Q: The target is proteasome subunit beta from an unclassified Rhodococcus: MTVVAALAYADRVVMAADRLTNYGGTGVYMSDNKIRRIATRITGEHVLFAASGHGAMLAVIGRNLMIESMPIDSEDEDDVQDWADAIATAITELMAEQTPPVLHGNDGDETTINGALLLGWRGHLFYVFTHHAVRVHDGIAALGSGADVALGALHASTALEADALEAVDLAVRLACRLMDGCGIDERGPYVDVLVNGQGDPPHDPSLVPRSSVA

The starting minibinder is: MRRFEFDPGDVVVVFFRDNGKPQTIVLEVDEDGELIPYPKDNGKGDKISIETFEELAKKYGFFVIYYRKR

Modelled complex:
Amino acid sequence: MTVVAALAYADRVVMAADRLTNYGGTGVYMSDNKIRRIATRITGEHVLFAASGHGAMLAVIGRNLMIESMPIDSEDEDDVQDWADAIATAITELMAEQTPPVLHGNDGDETTINGALLLGWRGHLFYVFTHHAVRVHDGIAALGSGADVALGALHASTALEADALEAVDLAVRLACRLMDGCGIDERGPYVDVLVNGQGDPPHDPSLVPRSSVA
Amino acid sequence: MRRFEFDPGDVVVVFFRDNGKPQTIVLEVDEDGELIPYPKDNGKGDKISIETFEELAKKYGFFVIYYRKR
């Protein structure tokens, strides 16, 4: 049971989530188990992930996934789509390698990722599925059992030109009010804002310039 | 020329376009540090040296995502 609310702008991606999770059969309020940054290998720039479903999925991604390059200087949105599809493929293979696999075959012959994922980077948002990613064209997305409530709230807030942080905060709070199994504590929703280009400081001044990324 | 620092057992996903056609290739790094097809462990597929892989990555503009199995 989860709600994630996400907004993408030309200069940033904003995500918020509820804090309630089931840990060992006990409901626990946590800090950052549903939204996670991953630093890329070449530049240290961050990529934002959010997940619902299987509780280990973001931890597995964070421990094991290595994003080598990004389409920083590409003006071609197909390059960003191709990059997102590569990430989806790598995540699919990674989940299949887990013991037990983080996959399920709930449609007969097809095996799929056991959960739902969002990917955010430089104002781009994607839903991540088995072996492919689907672009969120209007920059409005949500995950989990609270997703329909959050989507309604996000669309209304965006139509009224509300502040992005207020919009995602409200979306999560409404989902927590209206949906069983979504919850926040006195800290409110967990919120993260990924500004384009934000990341870890370069480890070596000789790091490859952004323009050299394929 | 050491752009990629793969470890044995790494699974490497490569995406690129060849004459506009999308290509996805999944490879595994073997114990010698060379790349072989994954999960199609044929036992003896043609290996790709890291040097050859780096040349192809530059030529085709690979997007490279990888993970470690551990």
């Amino acid at each position: 049971m989860t709600v994630v609310a996400a907004l993408a702008y030309a200069d940033r991606v904003v995500m918020a989530a509820d804090r309630l999770t089931n840990y060992g059969g006990t409901g626990v309020y946590m800090s950052d188990n549903k939204i996670r940054r991953i630093a890329t290998r070449i530049t240290g720039e961050h990529v934002l992930f959010a997940a619902s479903g299987h509780g280990a999925m973001l931890a597995v991604i964070g421990r094991n996934l290595m994003i080598e390059s990004m389409p920083i200087d590409s003006e071609d949105e197909d390059d960003v789509q191709d990059w997102a599809d590569a990430i989806a493929t790598a995540i699919t293979e990674l989940m299949a390698e887990q013991t037990p696999p983080v996959l399920h075959g709930n449609d007969g012959d097809e095996t799929t990722i056991n959960g739902a994922l969002l990917l955010g980077w430089r104002g781009h948002l994607f839903y991540v599925f088995t072996h492919h990613a689907v672009r969120v064209h209007d920059g409005i997305a949500a995950l989990g059992s609270g997703a329909d409530v959050a989507l309604g709230a996000l669309h209304a807030s965006t139509a009224l030109e509300a502040d992005a942080l207020e919009a995602v905060d409200l979306a999560v709070r409404l989902a927590c009010r209206l949906m069983d199994g979504c919850g926040i504590d006195e800290r409110g929703p967990y919120v993260d804002v990924l500004v384009n280009g934000q990341g870890d400081p370069p480890h070596d001044p000789s790091l490859v310039p952004r323009s050299s990324v394929a | 020329m050491r752009r990629f620092e793969f470890d044995p057992g790494d699974v490497v996903v490569v995406f690129f376009r060849d004459n506009g056609k999308p290509q996805t290739i999944v490879l595994e790094v073997d114990e010698d540090g060379e790349l072989i097809p994954y999960p199609k462990d044929n036992g003896k597929g043609d290996k790709i040296s890291i040097e050859t892989f780096e040349e192809l990555a530059k030529k085709y503009g690979f997007f490279v995502i990888y993970y470690r199995k551990r």

A: All structures and binding effects here come from computation, not measurement.

Q: What happens to predicted binding if we change the binder's phenylalanine 63 to tyrosine, valine 64 to alanine and lysine 69 to proline?

A: It gets much weaker. In the binder's fourth strand, Phe63 rests against target Pro71, Asp79, Asp82 and Trp83, while Val64 pairs backbones with target Glu68. Loop residue Lys69 touches target Glu97. The mutant has no reliable pose, and no single substitution can be blamed.

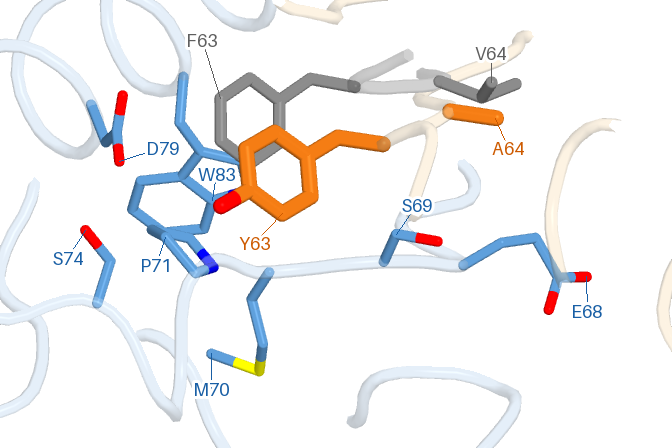
Binder substitutions to Tyr63 and Ala64 near target Glu68, Pro71 and Trp83, with old side chains gray, new ones orange and target residues blue. Each close-up shows one of several predicted models, with close polar atoms joined by dashes; only those that persist from model to model count as bonds in the text.

Q: Tell me whether tyrosine 66 to isoleucine leaves predicted binding better or worse than the baseline.

A: Neither; it looks about equal. This fourth-strand position loses its hydrogen bond to target Arg41, but keeps its backbone bond and packing with target Met66 and adds contact with target Glu68. The tyrosine side chain seems dispensable. The starting design remains the baseline.

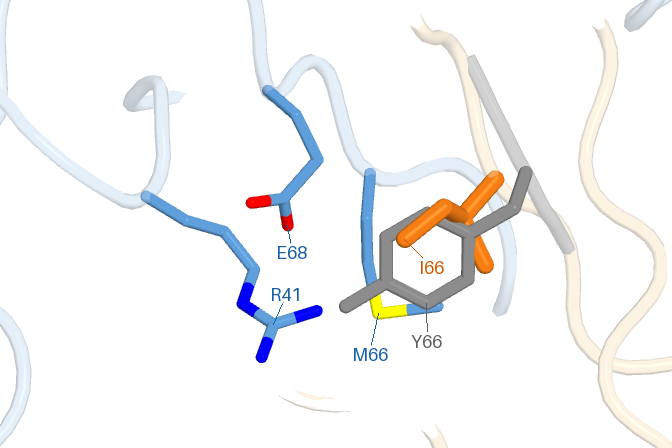
Binder Tyr66 replaced by isoleucine, beside target Arg41, Met66 and Glu68.

Q: Do valine 64 to leucine, isoleucine 65 to leucine and tyrosine 67 to glutamate strengthen or weaken the modelled complex?

A: They weaken it greatly, leaving its arrangement uncertain. All lie in the fourth strand. Ile65 normally nestles among the target's Leu65, Ile67, Ala86, Ile87 and Ala90, and Tyr67 lies against its Asn64, Glu93, Leu94 and Glu97. Glutamate could be repelled there, and leucine favors strands less than valine or isoleucine, but these effects cannot be separated.

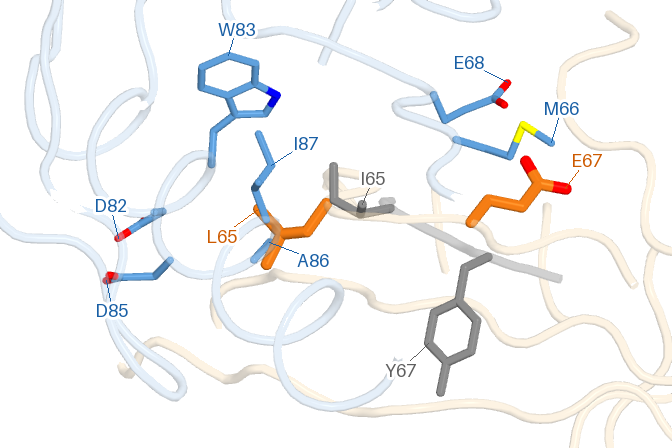
Binder Leu65 and Glu67, overlaid on the baseline pose, with target Met66, Glu68, Ala86 and Ile87.

Q: What happens with tyrosine 67 to arginine alone?

A: Predicted binding falls sharply, and no dependable pose emerges. Positive charge might seem to suit target Glu93 and Glu97, but tyrosine also covers target Leu94 and hydrogen-bonds to the Glu93 backbone. Its flat ring probably fits in a way a flexible chain cannot.

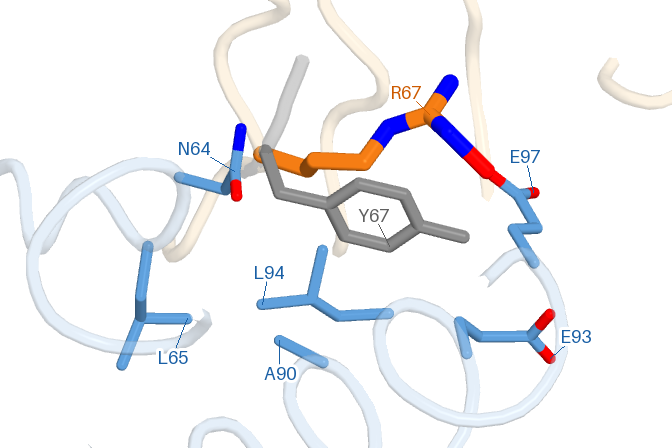
Binder Tyr67 replaced by arginine, near target Glu93, Leu94 and Glu97.

Q: Is the binder better or worse with arginine 3 to aspartate, valine 13 to alanine and arginine 17 to methionine?

A: Far worse in the prediction, with no clear placement. Loop residue Arg3 only grazes the target. In the first strand, Val13 sits against target Ala86, Thr89 and Ala90, and Arg17 forms a salt bridge with target Asp82. Reduced packing and lost positive charge beside an acidic surface could both contribute.

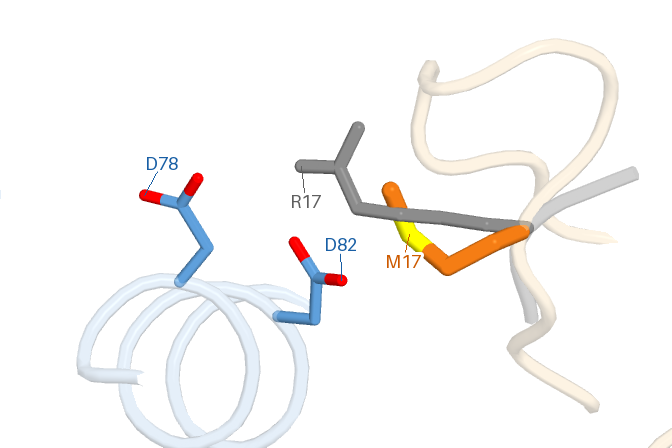
Binder Arg17 replaced by methionine, overlaid on the baseline pose, with target Asp78 and Asp82.

Q: Do arginine 17 to tryptophan, phenylalanine 63 to glutamate and tyrosine 67 to leucine strengthen or weaken the complex?

A: They are expected to weaken it severely, and the pose is unresolved. The mutant gives up the Arg17 salt bridge and the Tyr67 ring, and puts negative charge where Phe63 meets target Asp79 and Asp82. Any of these might be costly.

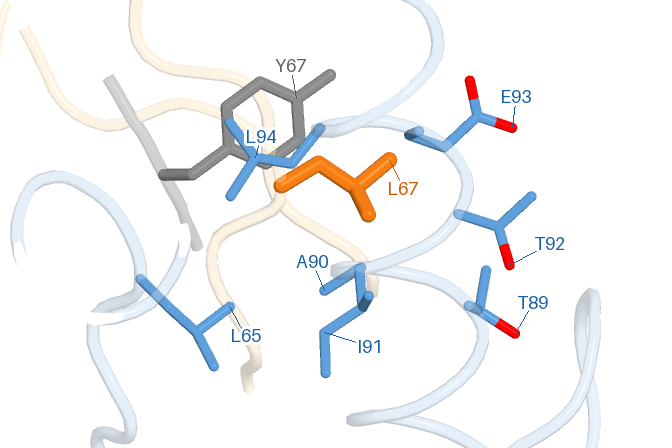
Binder Tyr67 replaced by leucine, overlaid on the baseline pose, with target Ala90, Glu93 and Leu94.

Q: What does arginine 17 to tyrosine do by itself?

A: Predicted binding gets weaker. The salt bridge to target Asp82 becomes a hydrogen bond. Binder Arg3 gains a salt bridge to target Glu68, and binder Tyr67 a hydrogen bond to target Glu97, without making up the difference. Charge probably matters at position 17.

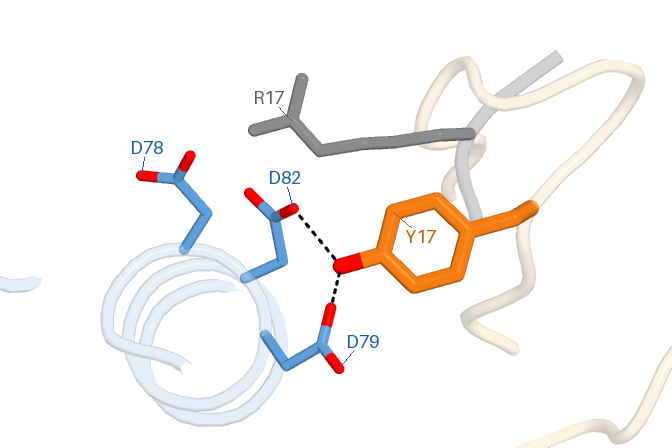
Binder Arg17 replaced by tyrosine, facing target Asp78, Asp79 and Asp82.

Q: Tell me whether valine 64 to lysine comes out better or worse.

A: Much worse, as modelled, with no trustworthy pose. Val64 both packs against target Glu68 and bonds to its backbone. Lysine could in principle pair with that glutamate, but valine's branching favors an extended strand, which may matter more.

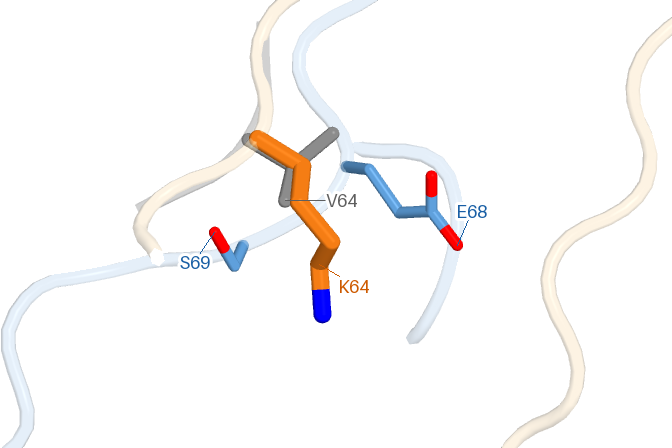
Binder Val64 replaced by lysine, beside target Glu68 and Ser69.

Q: Do arginine 3 to glutamate, phenylalanine 63 to leucine and arginine 68 to alanine strengthen or weaken the complex?

A: They weaken the computed complex. Leu63 keeps target Asp82 and Trp83 but loses Pro71 and Asp79. Glu3 makes no lasting contact. In the loop after the fourth strand, Ala68 escapes arginine's like-charge approach to target Arg41 but gives up packing on target Met66. Which change costs most is unclear.

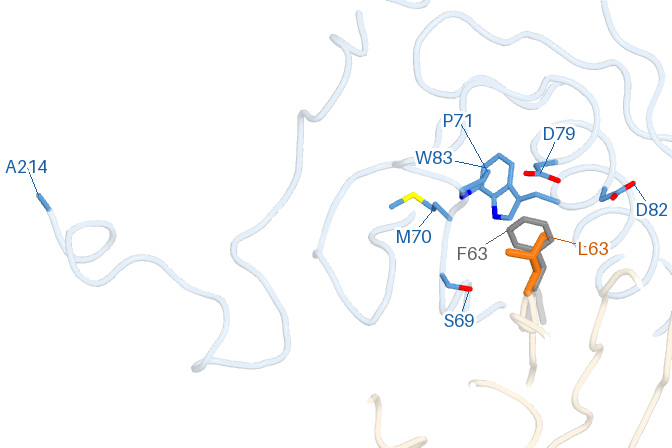
Binder Phe63 replaced by leucine, near target Pro71, Asp79, Asp82 and Trp83.

Q: What happens if we go with valine 13 to leucine?

A: Predicted binding is roughly unchanged. Leu13 still meets target Thr89 and Ala90, while binder Phe15 takes over the contact with target Ala86. The interface seems to accommodate the larger side chain without benefit, so Val13 stays.

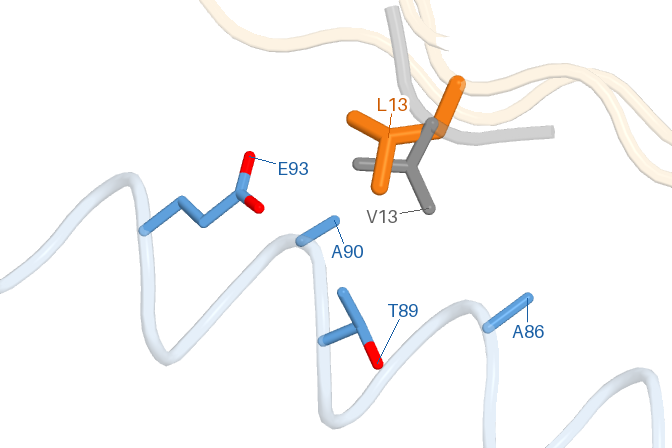
Binder Val13 replaced by leucine, against target Ala86, Thr89 and Ala90.

Q: Does isoleucine 65 to phenylalanine leave binding better or worse?

A: Worse, by prediction. The ring keeps the target's Ile67, Ala86, Ile87 and Ala90 and trades its Leu65 for Trp83, while binder Val13 loses target Ala86. This hydrophobic patch probably suits a compact, branched side chain better.

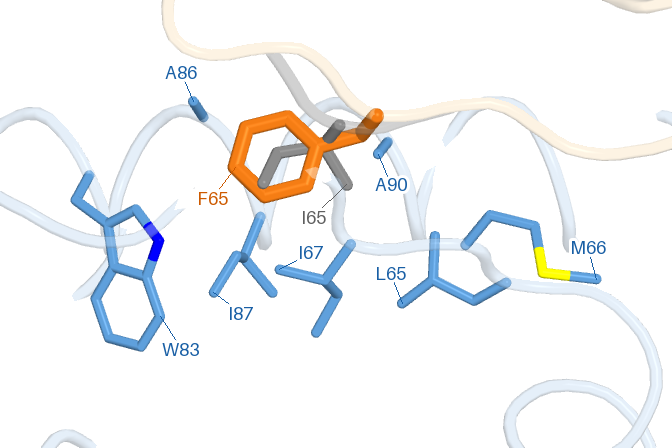
Binder Ile65 replaced by phenylalanine, among target Leu65, Ile67, Trp83 and Ile87.

Q: Do arginine 2 to glutamine, valine 26 to leucine and phenylalanine 63 to isoleucine strengthen or weaken the complex?

A: They strengthen it greatly in the model. In the second strand, Val26 only brushes target Thr89, whereas the longer Leu26 packs against target Glu93. Loop residue Gln2 goes from no stable contact to a faint one with target Ile42. Ile63 keeps target Asp82 and Trp83, as leucine does, but favors a strand more. Binder Arg68 also gains a backbone hydrogen bond to target Asn64. The credit cannot be divided, and all three substitutions enter the new baseline.

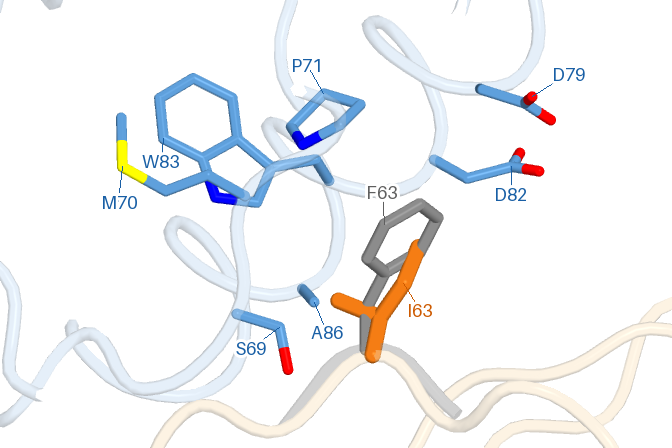
Binder Phe63 replaced by isoleucine, near target Pro71, Asp82 and Trp83.

Q: What happens to binding with lysine 69 to arginine?

A: It is predicted to improve. Both residues form a salt bridge from this loop to target Glu97, and binder Tyr66 now also packs against target Arg41. Arginine's broad charged group may engage the glutamate better, though the contacts do not settle this. Arg69 joins the baseline.

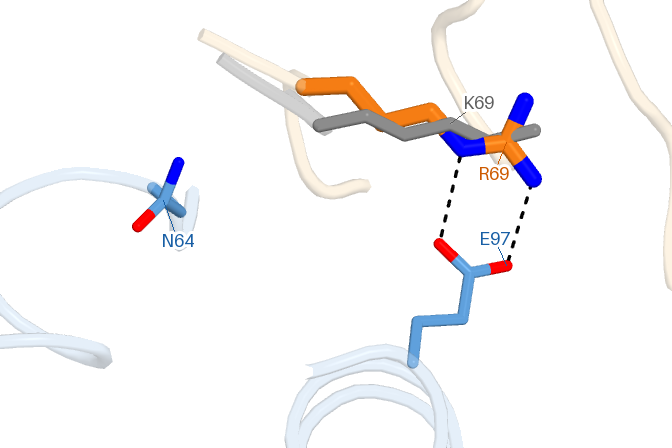
Binder Lys69 replaced by arginine, with target Asn64 and Glu97.

Q: Tell me how tyrosine 66 to arginine, arginine 68 to valine and arginine 70 to asparagine compare with that baseline.

A: Predicted binding looks about equal. Arg66 gains a salt bridge to target Glu68 but sits near the like-charged target Arg41. Val68 shifts its packing from target Met66 to Asn64, and terminal Asn70 loses a hydrogen bond to the target's Arg63 backbone. The backbone pairing at positions 66 and 68 survives, perhaps explaining the tolerance. The baseline stands.

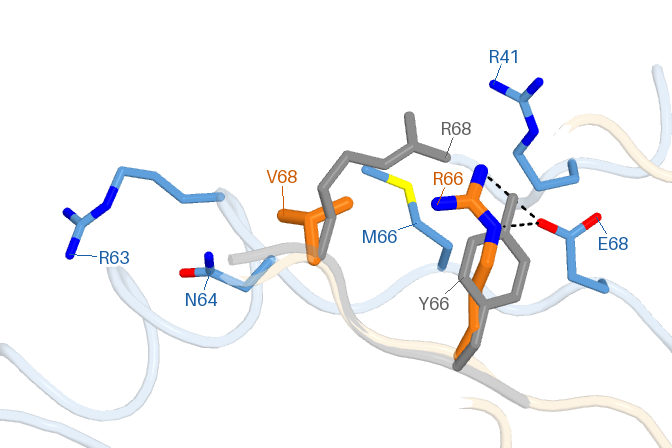
Binder substitutions to Arg66 and Val68, along target Arg41, Asn64, Met66 and Glu68.

Q: Does proline 22 to lysine strengthen or weaken the complex?

A: It does neither in the prediction. Pro22, in the second strand, has no persistent target contact, while lysine forms salt bridges with target Asp82 and Asp85. Exposed charge pairs may gain little over contact with water. Pro22 stays.

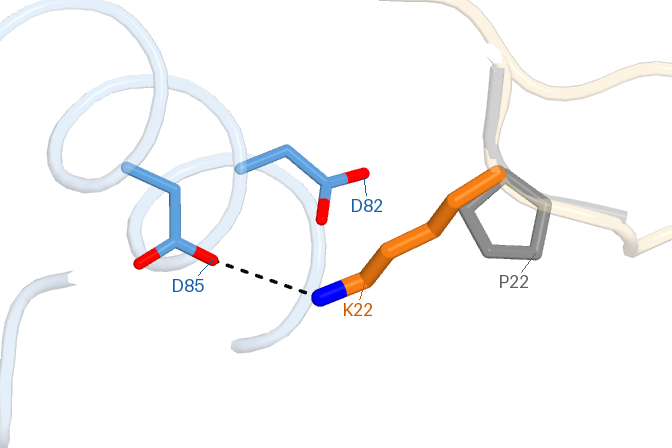
Binder Pro22 replaced by lysine, facing target Asp82 and Asp85.

Q: What happens with glutamine 2 to arginine, phenylalanine 15 to asparagine and tyrosine 38 to phenylalanine?

A: Little changes in expected binding, so none is kept. Arg2 has no lasting contact. In the first strand, Asn15 replaces packing on target Asp82 with a hydrogen bond to its backbone, and touches target Ala86. Loop residue Phe38 lacks the hydroxyl that bonds to target Glu97. Gains and losses may cancel.

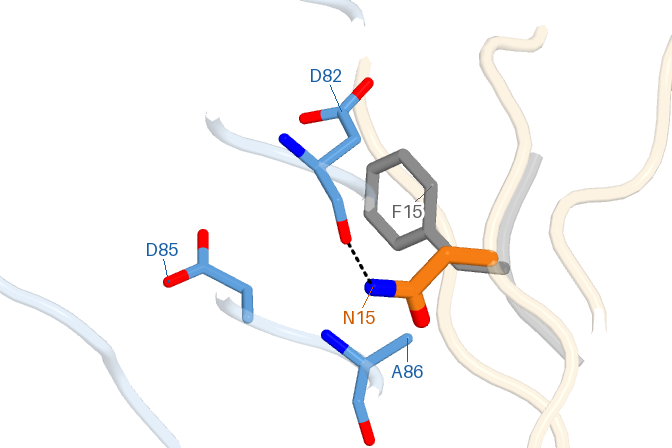
Binder Phe15 replaced by asparagine, near target Asp82, Asp85 and Ala86.

Q: Is binding better or worse with tyrosine 38 to arginine, tyrosine 67 to arginine and arginine 68 to isoleucine?

A: Far worse, as computed. Arg38 and Arg67 both form salt bridges with target Glu97, while binder Arg69 loses its own. Arg67 keeps target Leu94 but no longer packs against Asn64 or Glu93. Ile68 retains its backbone pairing with target Asn64. Since Arg67 is also damaging alone, it is the likeliest cause, perhaps compounded by crowded positive charges.

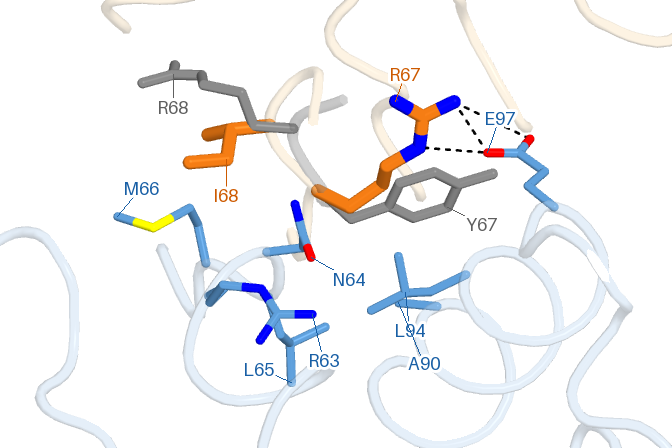
Binder substitutions to Arg67 and Ile68, with target Asn64, Met66, Leu94 and Glu97.

Q: Which design is best overall?

A: The one carrying Gln2, Leu26, Ile63 and Arg69. It is predicted to bind far better than the start, with a confidently modelled interface.

Its sequence is: MQRFEFDPGDVVVVFFRDNGKPQTILLEVDEDGELIPYPKDNGKGDKISIETFEELAKKYGFIVIYYRRR

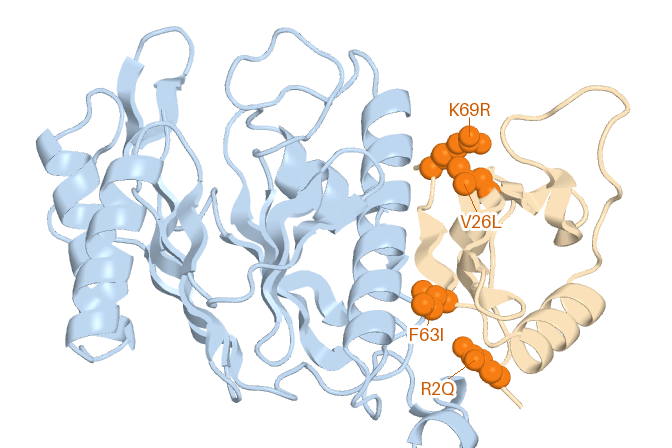
The final complex, with the target pale blue, the binder pale orange and side chains that differ from the start as orange spheres.

Q: What does this target want from a binder?

A: The predictions favor a strand that pairs its backbone with target Asn64, Met66 and Glu68. Along it, they favor branched hydrophobic residues at binder positions 63 to 65, with Ile65 against target Ile67, Ala86, Ile87 and Ala90, and a tyrosine at 67 over target Leu94. Binder Arg17 and Arg69 suit target Asp82 and Glu97. Leu26 adds packing on target Glu93, though its benefit, like that of Ile63, appears only in combination. Binder positions 13 and 66 allow some variation.

The predictions disfavor lysine at binder position 64, phenylalanine at 65, arginine at 67 and an uncharged replacement at 17. Extra salt bridges do not guarantee a predicted gain, especially when they displace close packing.